Student: What surface of the target does the binder cover?

Tutor: A mostly helical patch of a PRD domain-containing protein from Bacillota, with hydrophobic side chains bordered by charged ones. The structures are computed, and every binding change reflects a model's prediction rather than a measurement.

Student: Here is the target: MHTTSQALSVNQTLNQQLQSYGYHLRAEDMTALKQSVQHACSAFDLVESDYHILYELIKALAASPYADATRYLPMLHDAIFSYYQLRSLFSWQVNDATILHTLLTFHMQYGTFDKVLIKRCCKQLKIRK

And the starting binder, 63 residues long: MTEEEKAAIIHALQKETVWLVADIYMAKRKGGVGEAENAALTALKHLVKRTYKRLIEMVRNAN

Computed backbone of the complex, before any changes:
Amino acid sequence: MHTTSQALSVNQTLNQQLQSYGYHLRAEDMTALKQSVQHACSAFDLVESDYHILYELIKALAASPYADATRYLPMLHDAIFSYYQLRSLFSWQVNDATILHTLLTFHMQYGTFDKVLIKRCCKQLKIRK
Amino acid sequence: MTEEEKAAIIHALQKETVWLVADIYMAKRKGGVGEAENAALTALKHLVKRTYKRLIEMVRNAN
Repeated sequence: MHTTSQALSVNQTLNQQLQSYGYHLRAEDMTALKQSVQHACSAFDLVESDYHILYELIKALAASPYADATRYLPMLHDAIFSYYQLRSLFSWQVNDATILHTLLTFHMQYGTFDKVLIKRCCKQLKIRK
Repeated sequence: MTEEEKAAIIHALQKETVWLVADIYMAKRKGGVGEAENAALTALKHLVKRTYKRLIEMVRNAN
């Protein structure tokens, strides 16, 4: 029995999940999203060793009621930057899953990835001692 | 200056750096930003990061 080659099939697996929402990520789209992760990490002096946050954002935002065929990809880029902004603000105090959950919860309520949304996330995350 | 006062100031400077970098990113993403303005915003980001790093180092070394 062979272990699956997940690195080669990750985009294929994501696109299977995206199909019911009408979205498709081309290879060049995935490359640009990974570059966006690298740029956000560089901007906030963070090191990222994998793309698991990116893959979670791709899956979660496909279900966003604020996404559509023209807004989905730009929305992903803004979500990436917003996540890493929050990670930088809270890196030693709050785990990545909590940051991700908080960001997505407020996005589903307000439909944005702007400065006001980030301030709301910060207020919620500070309450968590 | 106490170590507690130093830590509070360093935290505030780190936090302010993150917000300024994010403001610059958002400015670069707005429509109507030309190549020259984009380059100026990138230079501003580097200036902000360098300046705040220097301020943090000064606080760390304060008596």

Each mutant is compared with the incumbent, the best design so far. Does K45→Y, in the binder's second helix, bring stronger binding?

Tutor: Yes, stronger binding is predicted. The lysine has no steady partner, whereas tyrosine rests against target A43, probably giving that methyl group a flat surface to meet. This mutant becomes the incumbent.

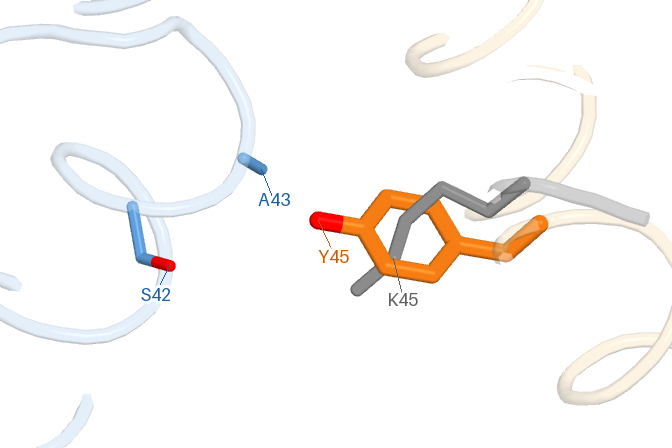
K45→Y near target S42 and A43, with the old side chain gray, the new one orange and target residues blue. These views use one predicted model apiece and draw its polar contacts as dashes; the discussion ignores those that don't recur across predictions.

Student: Could Y25→K, in the first helix, tighten the hold?

Tutor: No, the predicted hold is far looser. The tyrosine lies against target F81 and hydrogen-bonds to target D78. With lysine, the binder cannot be placed reliably. A positive charge might suit D78, but apparently cannot replace the ring.

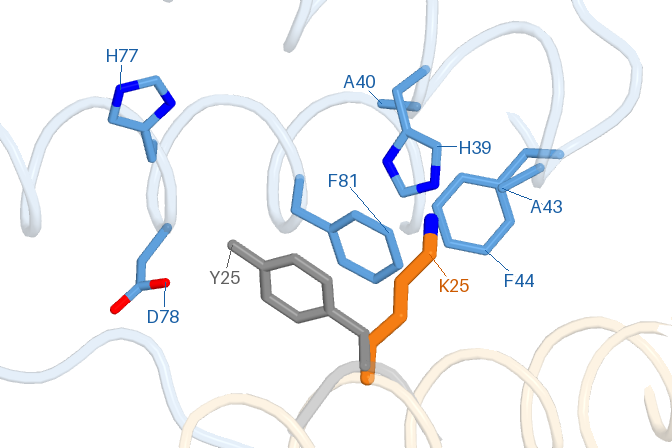
Y25→K laid onto the earlier design's pose, near target F44, D78 and F81.

Student: If R29→L were made, one turn further along, would binding suffer?

Tutor: Yes, badly, in the prediction. Arginine forms a salt bridge with target D78, while uncharged leucine finds no lasting partner. Binder Y25 also loses its hydrogen bond to D78, and new contacts with target H39 and F81 seem not to compensate.

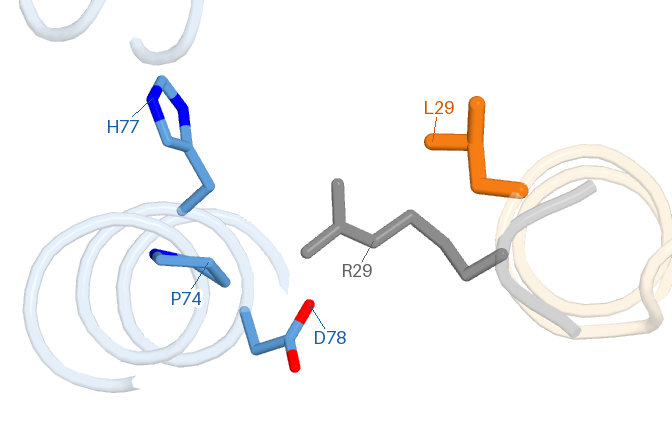
R29→L beside target P74, H77 and D78.

Student: Does R29→H strengthen binding?

Tutor: No, predicted binding weakens. The salt bridge again disappears with nothing in its place. Histidine is shorter and mostly neutral, so target D78 probably calls for arginine's reach and charge.

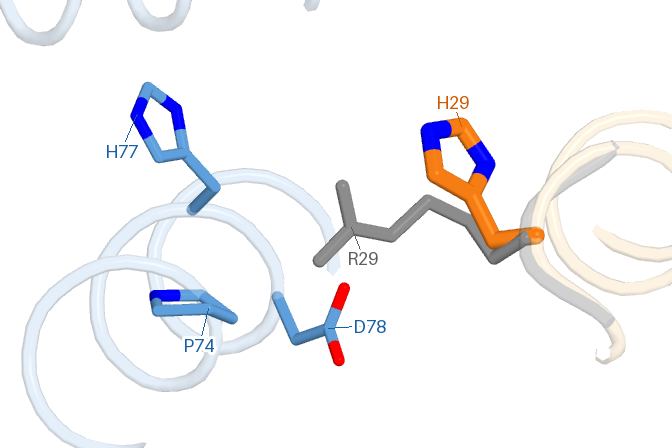
R29→H beside target P74, H77 and D78.

Student: Could A22→T, in the first helix, give a tighter hold?

Tutor: No, a much looser one is predicted. Alanine sits against target Q85. Threonine keeps that contact, adds a hydrogen bond to it and reaches target F81. Those gains don't explain the drop, though a branched side chain may crowd the spot or strain the helix.

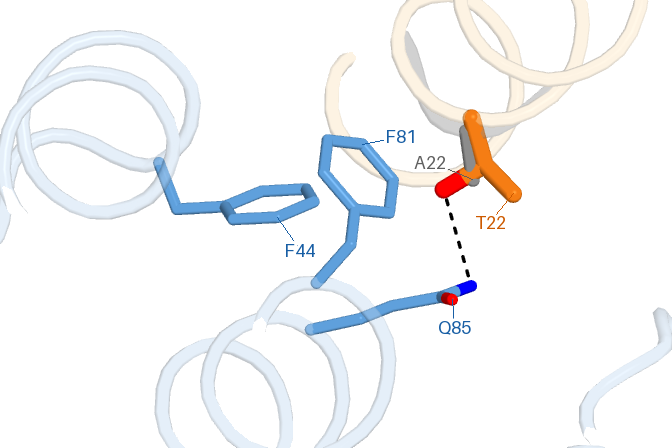
A22→T among target F44, F81 and Q85.

Student: Would binding suffer with A22→I?

Tutor: Yes, severely, as modelled. No dependable arrangement of the complex emerges. Even a purely hydrophobic replacement fares poorly, suggesting little room where alanine meets target Q85.

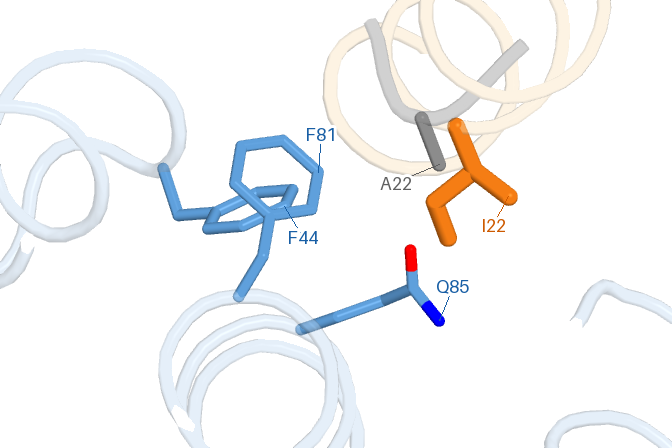
A22→I among target F44, F81 and Q85.

Student: Does M26→W, on the same helix, bring stronger binding?

Tutor: Yes, the prediction is stronger. Methionine touches only target D114, whereas tryptophan spreads across target D78, F81, F113 and D114, and binder A22 now meets F81 too. The broad ring seems to fill space that methionine leaves open. W26 joins Y45 in the incumbent.

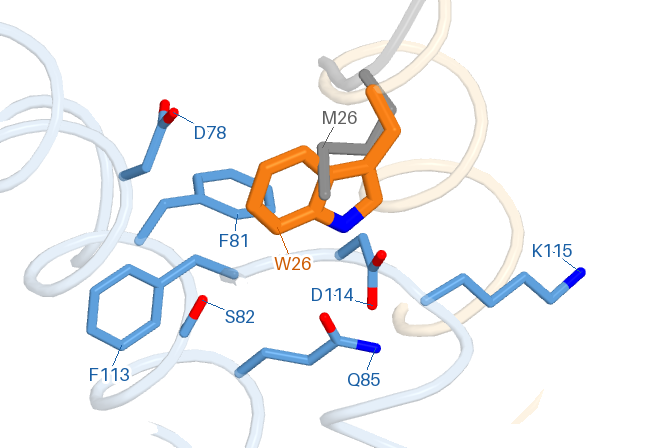
M26→W near target D78, F81, F113 and D114.

Student: Could A22→R tighten the hold?

Tutor: No, the computed hold is far looser. Arginine hydrogen-bonds to target Q85 and reaches the like-charged K115, but gives up alanine's contact with F81. Binder W19 loses target C122, and binder W26 loses F81 and D114. The extra bulk probably unseats those neighbours.

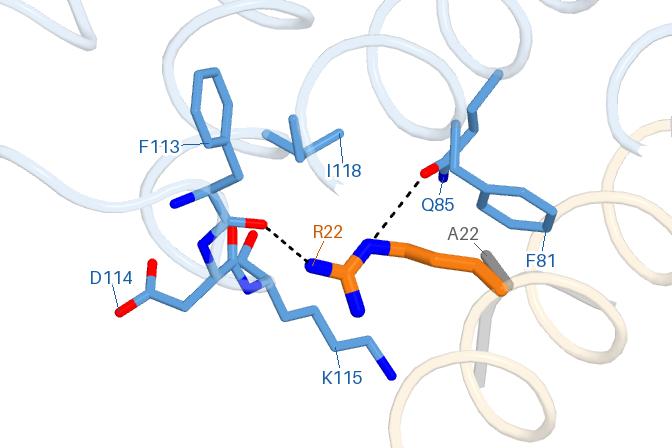
A22→R near target F81, Q85 and K115.

Student: If W19→V, V21→I, R29→Y and K49→N were made together, would binding suffer?

Tutor: Yes, heavily, and the predicted placement becomes unreliable. In the incumbent, W19 spans target L89, K115, I118, K119 and C122, and V21 touches target F44. R29 and K49 form salt bridges with target D78 and D45, plus hydrogen bonds to its backbone. A large ring and two charges go at once, so no single mutation can be blamed.

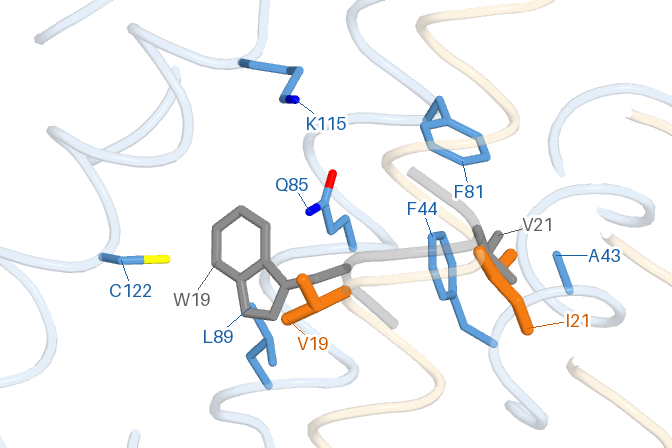
W19→V and V21→I near target F44, L89, K115 and C122.

Student: Does V18→I, in the first helix, strengthen binding?

Tutor: No, predicted binding roughly matches the incumbent's. Isoleucine keeps valine's contacts with target F44, Q85 and L89 and adds S88. The extra carbon appears to fit without helping much, so valine stays.

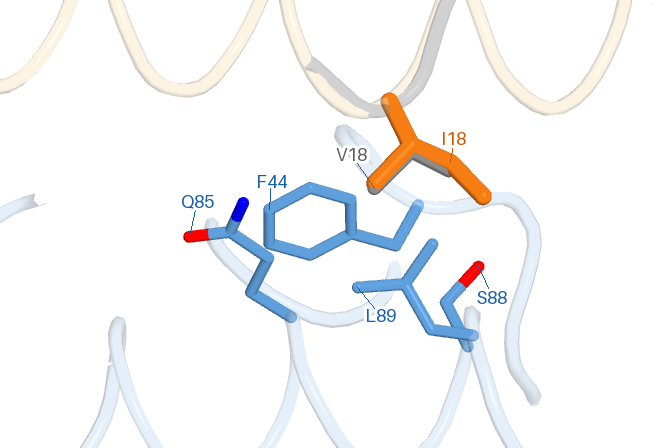
V18→I among target F44, Q85, S88 and L89.

Student: Could V21→W, A22→F, D23→E and R29→K together give a tighter hold?

Tutor: No, the predicted hold is far looser, with no trustworthy placement. Big rings replace small residues facing target F44, F81 and Q85, while the salt-bridge partners of target K115 and D78 keep their charges but change shape. Crowding at binder position 22 would fit the earlier mutants, but isn't isolated here.

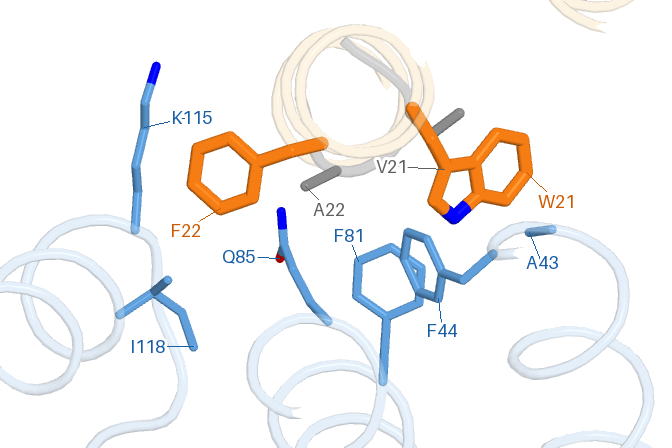
V21→W and A22→F near target F44, F81 and Q85.

Student: Would binding suffer if Y45→K restored the original lysine?

Tutor: Yes, it is expected to suffer. The contact with target A43 vanishes and lysine again finds no regular partner. The tyrosine thus seems useful even with binder W26 present.

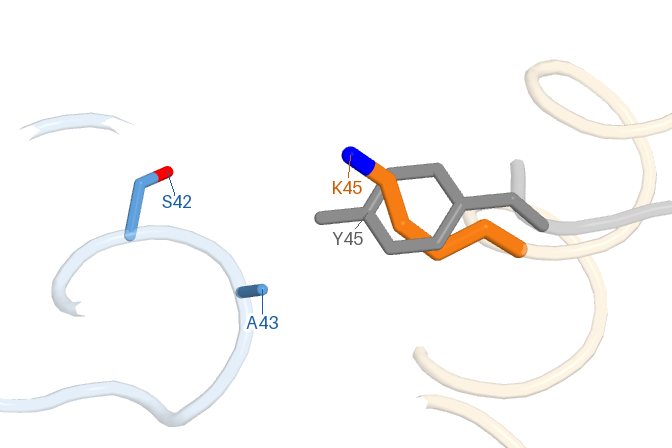
Y45→K near target S42 and A43.

Student: Do W19→Y, W26→Y, R29→A and Y45→E bring stronger binding?

Tutor: No, predicted binding is far weaker, and where the binder sits is uncertain. Both tryptophans shrink, alanine cannot pair with target D78, and a charge replaces the ring against target A43. Any of these could contribute.

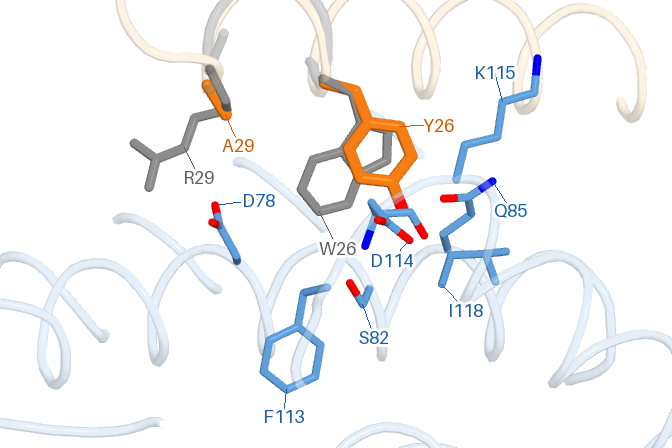
W26→Y and R29→A laid onto the earlier design's pose, near target D78, F113 and D114.

Student: Could T17→S, V18→I, W26→Q and Y45→K tighten the hold?

Tutor: No, the modelled hold is looser. Binder position 17 has no steady contact either way, and I18 trades target Q85 for S88. Glutamine swaps tryptophan's broad packing for a hydrogen bond to the backbone of target F113, and K45 leaves target A43. Since Y45→K is unfavorable alone, we cannot tell what glutamine costs.

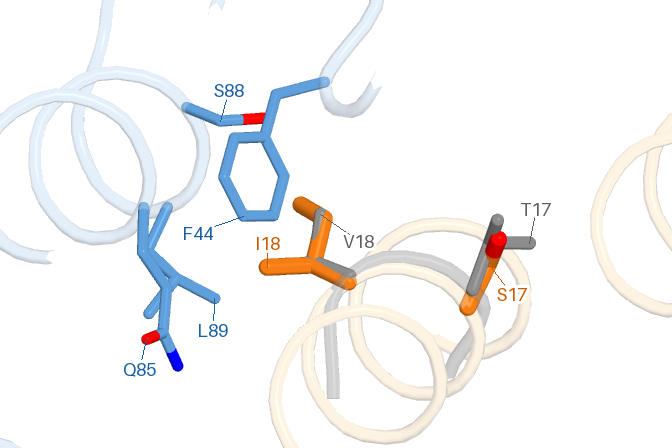
V18→I and T17→S near target F44, Q85, S88 and L89.

Student: If A12→E were made, early in the first helix, would binding suffer?

Tutor: No, it is predicted to hold about steady. Neither side chain engages the target, which probably explains why the charge is tolerated. The incumbent keeps alanine.

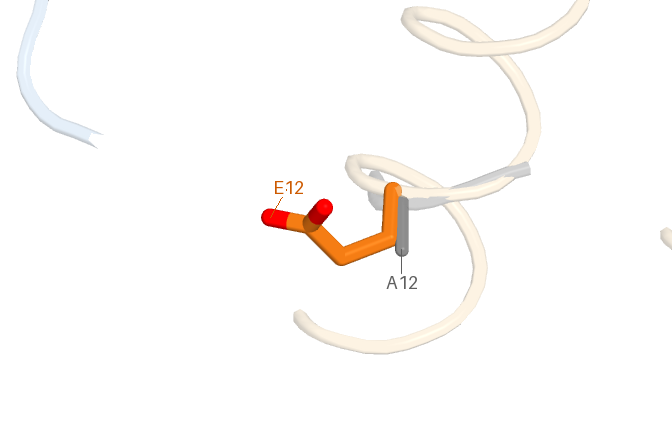
A12→E, with no target residue close enough to be drawn.

Student: Do K15→V, V18→F, V21→Y and R29→Y strengthen binding?

Tutor: No, computed binding falls sharply, with no convincing placement. Binder K15 only grazes target L89, but both valines sit against target F44, where rings may be too bulky. The salt bridge to target D78 is also removed, which could be damaging enough by itself.

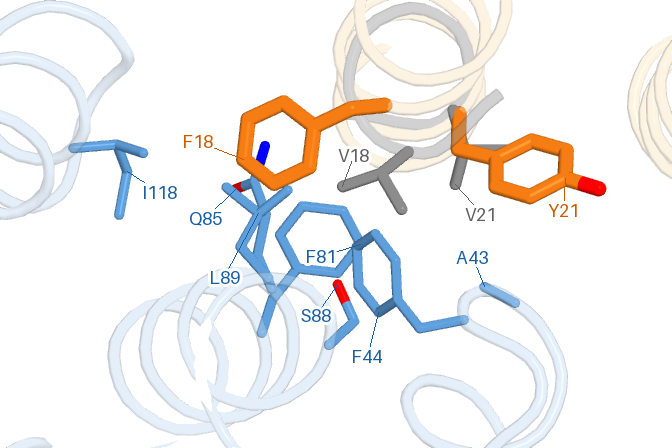
V18→F and V21→Y near target F44, F81 and L89.

Student: Could K15→T, V18→I, G31→P and A40→G give a tighter hold?

Tutor: Yes, a tighter hold is predicted. Threonine only brushes target L89, as lysine does, and I18 adds target S88. Binder positions 31, in the loop, and 40, in the second helix, have no steady target contact before or after, and binder W26 loses target F81. These contacts don't explain the gain. V18→I makes little difference alone, and no single mutation can be credited. All four are carried forward.

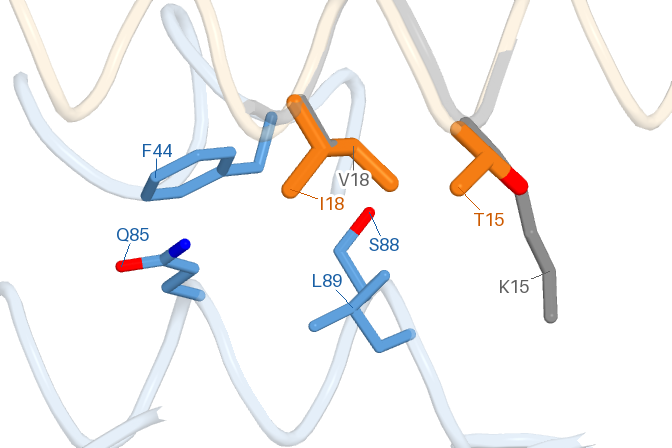
V18→I and K15→T near target F44, Q85, S88 and L89.

Student: Which design is best overall?

Tutor: That one, combining K15→T, V18→I, M26→W, G31→P, A40→G and K45→Y. It is predicted to bind far better than the start, with a confidently modelled interface.

Its sequence is: MTEEEKAAIIHALQTETIWLVADIYWAKRKPGVGEAENAGLTALYHLVKRTYKRLIEMVRNAN

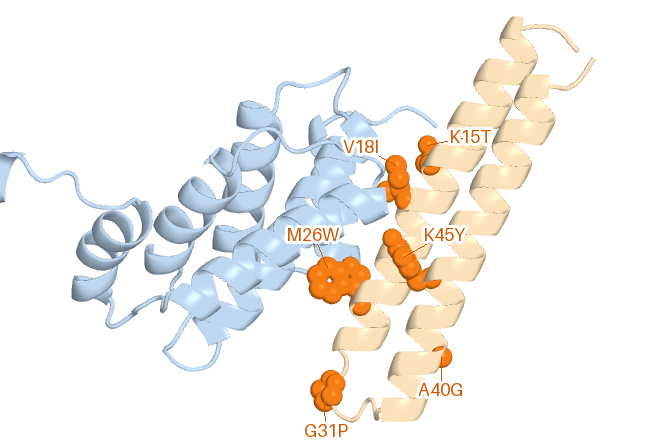
The final complex, with the target pale blue, the binder pale orange and side chains that differ from the start as orange spheres.

Student: So what does this target want from a binder?

Tutor: The predictions favor rings and a well-placed charge around a small central residue. On the binder's first helix, that means tyrosine at 25 against target F81 and D78, tryptophan at 26 over target D78, F113 and D114, arginine at 29 paired with D78, and alanine at 22. Valine or isoleucine suits position 18, by target F44 and L89. On the second helix, tyrosine at 45 covers target A43.

Binder W19 against target L89 and I118, V21 against F44, D23 paired with K115 and K49 paired with D45 also carry the modelled interface, though none is mutated alone. The predictions argue against enlarging position 22, even for an extra hydrogen bond, against replacing R29, and against trading either tyrosine for lysine.